# An antibody Fv against a CZB domain-containing protein

The starting design was an antibody Fv that sat on a mostly helical face of its target, a CZB domain-containing protein from an unclassified Methyloversatilis. All structures and binding outcomes described here were computed, not measured.

Target sequence, possibly a single domain of the protein: MAATSLRTFAELAKVDHLAYKMDVYQAASGESGLTPDSFASHVQCRLGKWYYEGEGRRCHSHLDGFRELEGPHEAFHRVGIEALEHARAGRFDAALSSIARMESLSIDVISQLDRMSESVDHRHPH

Starting Fv: VH: EVQLVESGGGLVQPGGSLRLSCAASGFDPDDQEYHWVRQAPGKGLEWLGEIDGLVGYTDYADSVKGRFTISADTSKNTAYLQMNSLRAEDTAVYYCARPAPGIVLDYFGYWGQGTLVTVSS VL: DIQMTQSPSSLSASVGDRVTITCRASQDIYRQLAWYQQKPGKAPKLLIYSASTLQSGVPSRFSGSGSGTDFTLTISSLQPEDFATYYCQQVYSNPLTFGQGTKVEIK

Predicted complex (target, then binder):
């Protein structure tokens, strides 16, 4: 199989990111049966596997944004689970606070994915 | 057995040059990342720079940029630190280091024994 | 550049004591922090990575905690072989930087 370009992978990771947020919202609102244990950790998701075990680690670890991606990515998964835990415990103000943090971290993750994609495009236009 | 061995240290006059080597053994040949870290006598640790020998990526700390050059020979599993325009404050033990196995970020699980560079007039 | 500030610079303790060393980053580094131990005349040894994950072969009396800007290394019951200098290191962005070190001495 031809290797997926970094730009294409980054766009797939953003879609996975949005899907994760929707799952958190639906579980926190009571609209789904998902529990904290149902959610993948940052190492088990598609981005995490690429980062720790896949092409990211082997081929892209030097790109701008690669190193800076890990922190916000880990925090995004953890804070999403915290939001669900707060909601299930009836701590709705804390759940909303965790959701606000999750959205902020989502922006940081997307920003680092864009930095990496732009770094590759600069060195290999098209 | 996994090992990093620095060599090439010694006494040099200010303004002089010296080339250090870091020989790696027991590492995956597809992993050619090396870092240089120094420690002045009685002082803490200072990161100097890095190389990924497979992609040719280097980066340097501002304190040595323009004077020091990191290179690698991937066929020999060896990294080099070329030090030019040496100053008294460059006197230190110089270590090479590599990330721990299975860890993506630069958590240095492997260190050489260090080689002493003394810059004295 | 990210500055790493350790506290205290040195401390004296007895075998069996609980020892706590702190490290503060000048900006948010999330959990991208390492702890090293260094004995005189030796290279540093990695103890903890990702703020709280124990490196293979490191005794369980060592633990790390924190995220963001404030981090702690704890030795739950100090042993004779733990008298050394300890360094934190951020791995968030280049240049990689270390704290200035904390020397743990026998009382």
């Amino acid at each position: 199989m031809a290797a997926t370009s970094l730009r294409t992978f980054a766009e797939l990771a953003k879609v996975d990111h949005l899907a994760y947020k929707m799952d958190v919202y639906q579980a926190a609102s009571g609209e789904s049966g998902l529990t904290p244990d149902s959610f993948a950790s940052h190492v088990q998701c598609r981005l995490g596997k690429w980062y720790y075990e896949g092409e990211g680690r082997r081929c892209h670890s030097h790109l701008d944004g690669f190193r800076e991606l890990e922190g916000p990515h880990e925090a995004f998964h953890r804070v999403g689970i915290e939001a669900l835990e707060h909601a299930r415990a009836g701590r709705f103000d804390a759940a909303l606070s965790s959701i606000a943090r999750m959205e902020s971290l989502s922006i940081d993750v997307i920003s680092q994915l864009d930095r990496m994609s732009e770094s590759v495009d600069h060195r290999h236009p098209h | 057995e996994v090992q990093l061995v620095e060599s090439g240290g010694g006494l040099v006059q200010p303004g002089g040059s010296l080339r250090l080597s870091c020989a790696a053994s027991g590492f995956d040949p597809d992993d050619q990342e090396y870092h240089w870290v120094r420690q002045a006598p009685g002082k803490g640790l200072e990161w100097l720079g890095e190389i990924d020998g497979l992609v040719g990526y280097t980066d340097y700390a501002d304190s040595v940029k323009g004077r020091f050059t990191i290179s690698a020979d991937t066929s020999k599993n060896t990294a080099y630190l070329q030090m030019n325009s040496l100053r008294a404050e460059d006197t230190a033990v110089y270590y090479c280091a590599r990330p721990a196995p299975g860890i993506v970020l630069d958590y240095f699980g492997y260190w050489g024994q260090g080689t002493l560079v003394t810059v004295s007039s | 550049d990210i500055q790493m500030t350790q506290s205290p610079s040195s401390l004296s303790a007895s075998v069996g004591d609980r020892v706590t060393i702190t490290c503060r980053a000048s900006q948010d580094i999330y959990r991208q922090l390492a702890w090293y131990q260094q004995k005189p005349g030796k290279a540093p040894k990695l103890l903890i990575y990702s703020a709280s994950t124990l490196q293979s072969g490191v005794p369980s009396r060592f633990s790390g905690s924190g995220s963001g800007t404030d981090f702690t290394l704890t030795i739950s019951s100090l042993q004779p072989e733990d008298f050394a200098t300890y360094y934190c290191q951020q791995v968030y962005s280049n240049p990689l930087t270390f704290g200035q070190g904390t020397k743990v001495e026998i009382k």

Residues are numbered sequentially along each chain. Antibody residues are labelled heavy or light, and all others belong to the target.

Heavy E50 and heavy D106 formed salt bridges with R67, which also made hydrogen bonds with light N94 and, through its backbone, light Q32. Heavy V104 and L105 packed against the neighbouring surface, while heavy CDR-H2 reached the loop residue H62. The light chain covered E68, G71 and P72.

Each candidate carried a single replacement and was compared with the incumbent, the best design up to that point.

## The heavy-chain loops

The first candidate carried heavy P99Q, at a CDR-H3 proline that made no steady contact with the target. Computed binding went down. Glutamine made no lasting contact either, and heavy V104 lost its packing on Y51. Proline restricts the backbone, so it may have helped to position the loop from a distance.

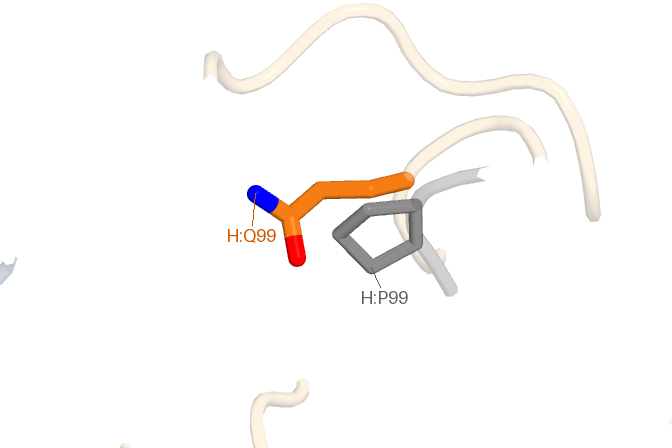
Heavy P99Q, with the old side chain in gray and the new one in orange; target residues, blue in these close-ups, are too distant to appear here. Only one of the repeated predictions is pictured each time, with dashes for its possible hydrogen bonds; the text goes by what most predictions agree on, which may be fewer bonds.

Heavy Y57F removed the hydroxyl from a CDR-H2 tyrosine that packed on H62. The replacement was predicted to be tolerated, though it did not displace the incumbent. Phenylalanine kept the contact, suggesting that the hydroxyl contributed little.

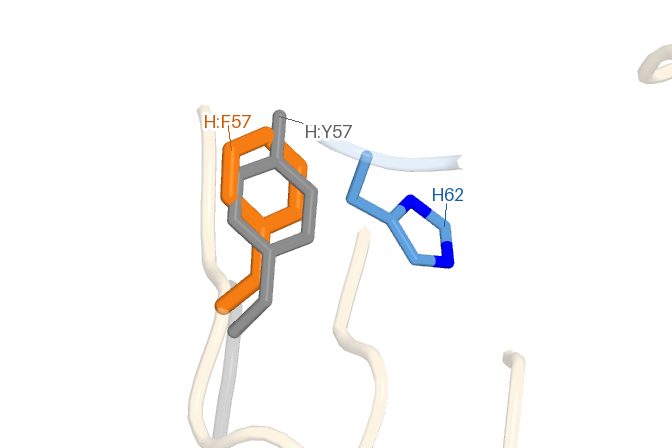
Heavy Y57F beside target H62.

## The helical face and the H62 loop

Light R31Q changed a CDR-L1 arginine that lay near the like-charged R78. Predicted affinity stayed about level, and arginine was retained. Glutamine removed the close pairing of positive charges and formed a hydrogen bond to E70, but evidently brought no net benefit.

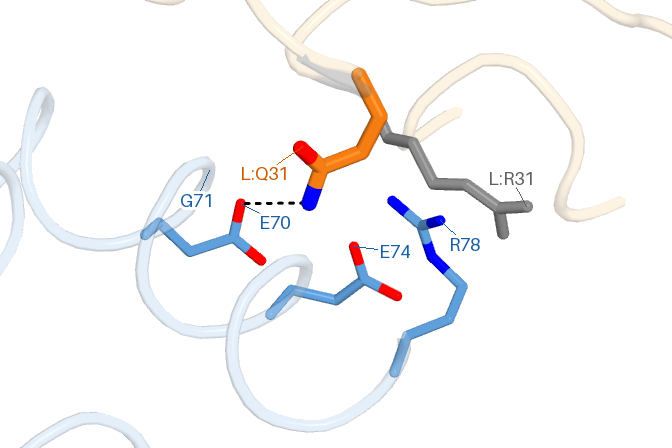
Light R31Q with target E70, G71, E74 and R78.

In CDR-L3, light Y92K put a lysine in place of the tyrosine that packed on E68. Predicted affinity fell sharply, and the Fv could no longer be placed on the target with confidence. Although lysine could in principle pair with glutamate, its charge apparently could not substitute for the broad tyrosine ring.

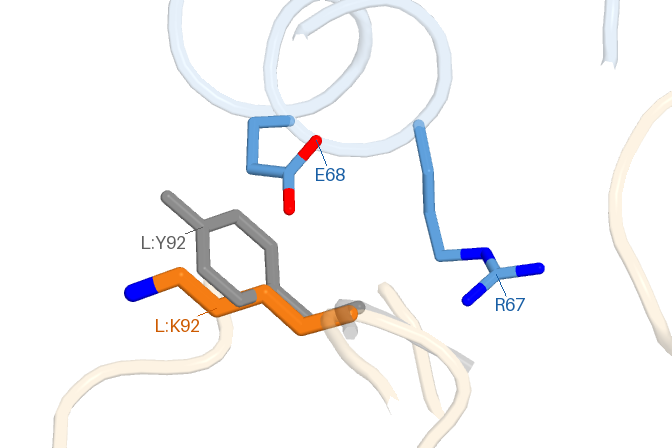
Light Y92K with target R67 and E68.

Light Y92I exchanged the same tyrosine against E68 for a branched hydrophobic residue. This was predicted to be severely damaging, and no reliable binding orientation emerged. Hydrophobicity alone seemed insufficient, perhaps because isoleucine lacks the reach and flat face of tyrosine.

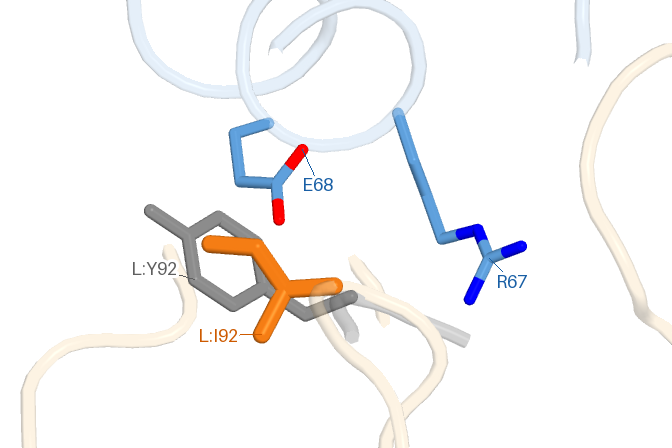
Light Y92I with target R67 and E68.

Heavy V55E introduced an acid at a CDR-H2 valine that rested against H62. Computed binding was essentially unchanged, and the incumbent stood. Glutamate packed on H62 too, so this position appeared to accept quite different chemistries.

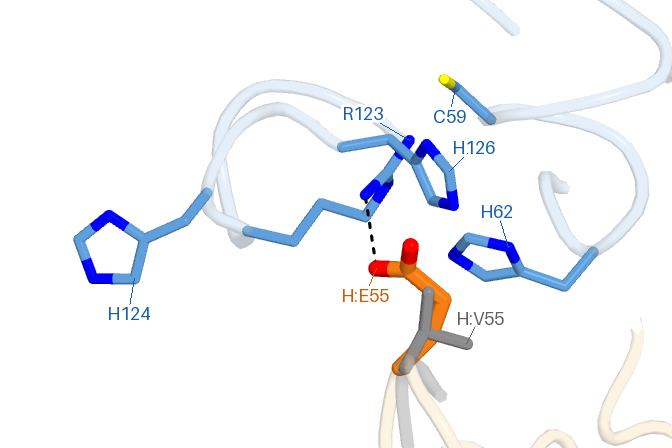
Heavy V55E among target C59, H62, R123, H124 and H126.

Light Y30K replaced a CDR-L1 tyrosine that lay against G71 and P72 and made a hydrogen bond to D108. The change was predicted to impair binding, and the arrangement of the complex became uncertain. Glycine leaves a helix surface open for a ring to lie on. Lysine probably could not reproduce that fit, even with an acidic partner nearby.

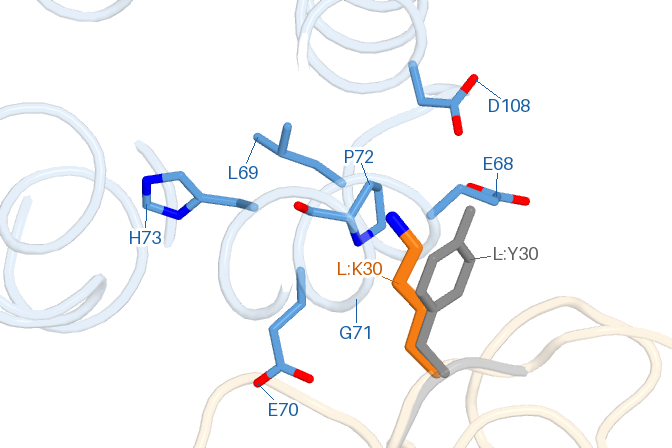
Light Y30K, overlaid on the earlier design's pose, with target residues including G71, P72 and D108.

Light R31I placed a hydrophobic side chain where arginine approached R78. Computed binding dropped steeply, leaving no dependable model of the complex. Since glutamine had been tolerated, loss of charge was an unlikely explanation by itself. A branched, nonpolar residue may have suited this charged surface poorly.

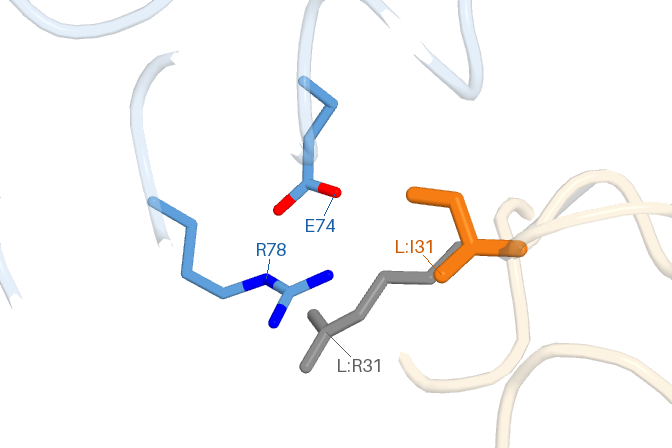
Light R31I near target E74 and R78.

With light Y92E, the tyrosine packing on E68 became an acid. Predicted affinity decreased greatly, and the Fv found no well-defined position. Repulsion from E68 may have contributed, but loss of tyrosine was the feature shared with the lysine and isoleucine candidates.

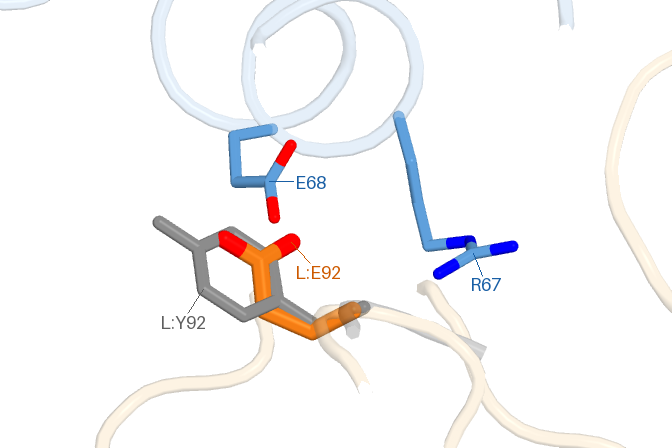
Light Y92E with target R67 and E68.

## Around R67 and E68

Light N94L substituted leucine for the CDR-L3 asparagine that made a hydrogen bond to R67. The replacement was predicted to be advantageous, and this candidate became the incumbent. Leucine packed against R67 instead. Arginine offers a hydrocarbon stem as well as a charged tip, and with heavy-chain acids already serving the tip, nonpolar contact was plausibly worth more than the hydrogen bond.

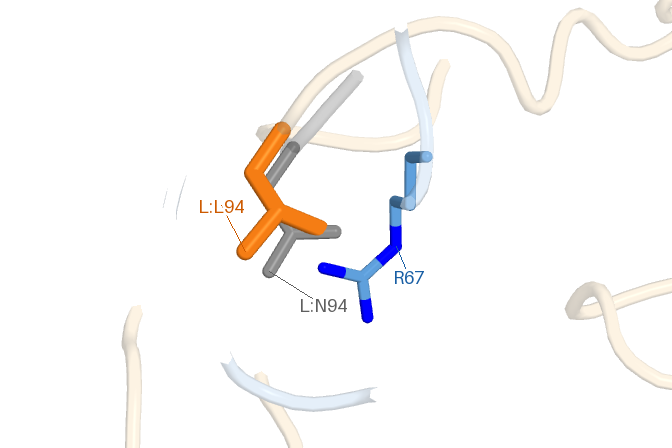
Light N94L against target R67.

On this new background, heavy D106N neutralized a CDR-H3 aspartate that formed a salt bridge with R67. Predicted affinity fell a long way, and the docking became unreliable. Asparagine is nearly the same size as aspartate, which pointed to the negative charge as the important property. Heavy E50 was apparently unable to compensate.

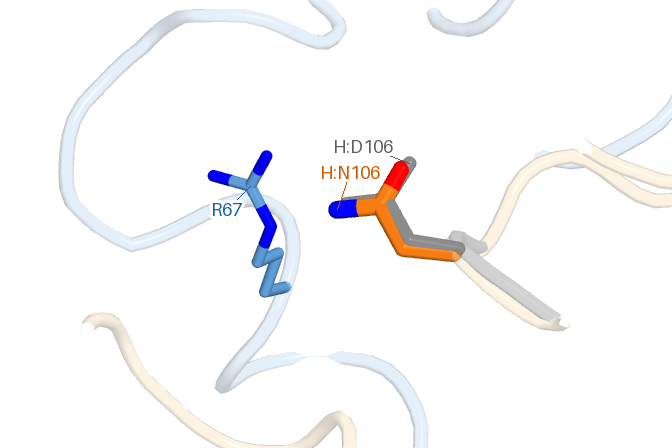
Heavy D106N, overlaid on the earlier design's pose, beside target R67.

Light S93Y enlarged a CDR-L3 serine that only grazed E68. Computed binding went down, so serine stayed. The tyrosine did pack on E68, and heavy Y57 gained contact with R123. These added contacts did not explain the decline.

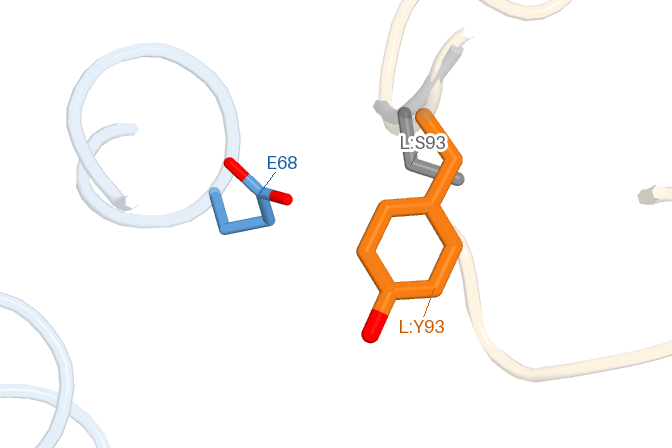
Light S93Y beside target E68.

## From R78 to R57

Light R31Y replaced the arginine near R78, which in the incumbent also formed a salt bridge with E74. It was predicted to impair binding severely, and no convincing complex was obtained. Taken with the isoleucine and glutamine results, this suggested a preference for a flexible, polar side chain over a bulky, largely nonpolar one.

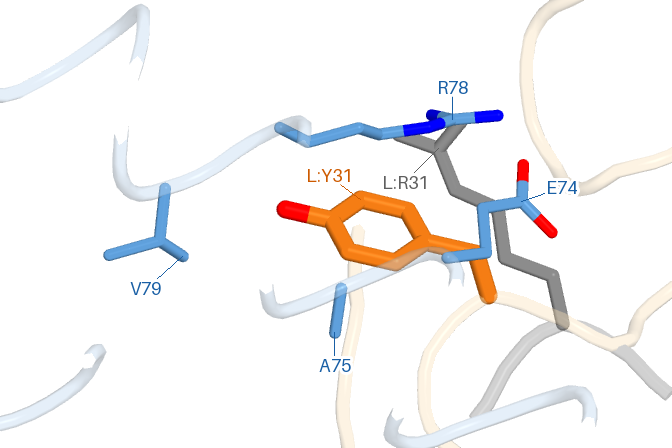
Light R31Y with target E74, A75, R78 and V79.

Light Y92E was then tested with light L94 present, again replacing the tyrosine against E68. As before, predicted affinity decreased greatly and the binding orientation was unresolved. The nearby leucine did not appear to relieve the dependence on tyrosine.

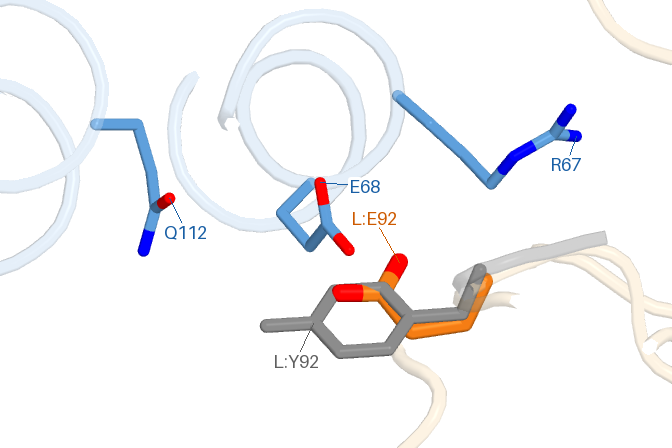
Light Y92E with target R67, E68 and Q112.

Heavy I103G removed a CDR-H3 side chain that made only glancing contact with R57. Predicted affinity rose, and the candidate became the incumbent. The glycine backbone formed a hydrogen bond to R57, and heavy E33 gained a salt bridge with the same arginine. Heavy L105 now packed on S61 and light Q32 on E70, while heavy V104 gave up contact with Y51, R57 and F66. Glycine probably gave the loop the room and flexibility to settle differently, opening R57 to polar partners.

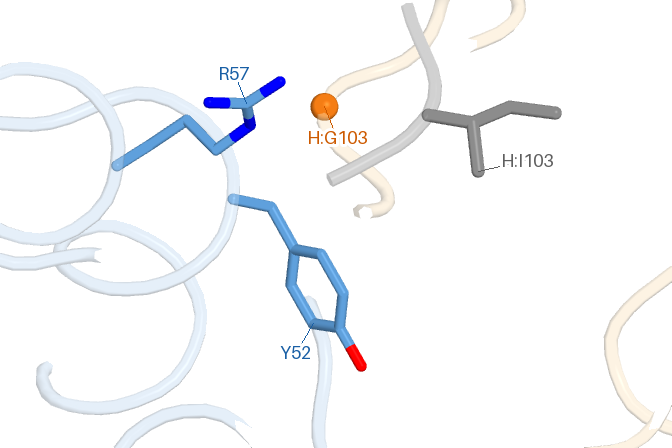
Heavy I103G with target Y52 and R57.

## The resulting interface

The best design overall combined light N94L with heavy I103G. Its predicted binding was much better than that of the starting design, although confidence in the modelled interface was only moderate.

Final Fv: VH: EVQLVESGGGLVQPGGSLRLSCAASGFDPDDQEYHWVRQAPGKGLEWLGEIDGLVGYTDYADSVKGRFTISADTSKNTAYLQMNSLRAEDTAVYYCARPAPGGVLDYFGYWGQGTLVTVSS VL: DIQMTQSPSSLSASVGDRVTITCRASQDIYRQLAWYQQKPGKAPKLLIYSASTLQSGVPSRFSGSGSGTDFTLTISSLQPEDFATYYCQQVYSLPLTFGQGTKVEIK

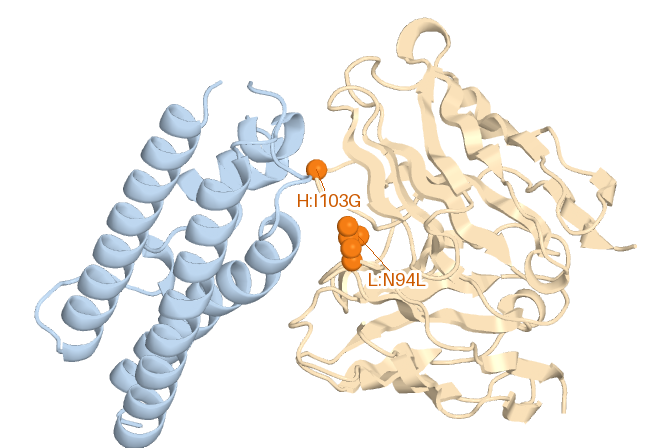
The final complex, with the target in pale blue, the Fv in pale orange and the side chains that differ from the start as orange spheres.

The predictions favored an interface centred on R67, with an acid at heavy 106, joined by heavy E50, and leucine packing from light 94. At R57 they favored glycine at heavy 103, with its backbone and heavy E33 providing polar partners. Heavy V104 against Y52, heavy L105 against S61, F66 and R67, and light Q32 bonding to the target backbone completed the site, though none of these was varied.

Tyrosine was preferred both at light 92, against E68, and at light 30, over G71 and P72 and within reach of D108. Light 31, facing E74 and R78, was best kept flexible and polar. The H62 edge was more permissive, accepting valine or glutamate at heavy 55 and tyrosine or phenylalanine at heavy 57.

The predictions argued against neutralizing heavy D106, trading either of those light-chain tyrosines for a charge or light Y92 for isoleucine, and putting large hydrophobic residues at light 31. They also favored leaving light 93 small and keeping heavy P99, even though that proline had no steady contact with the target.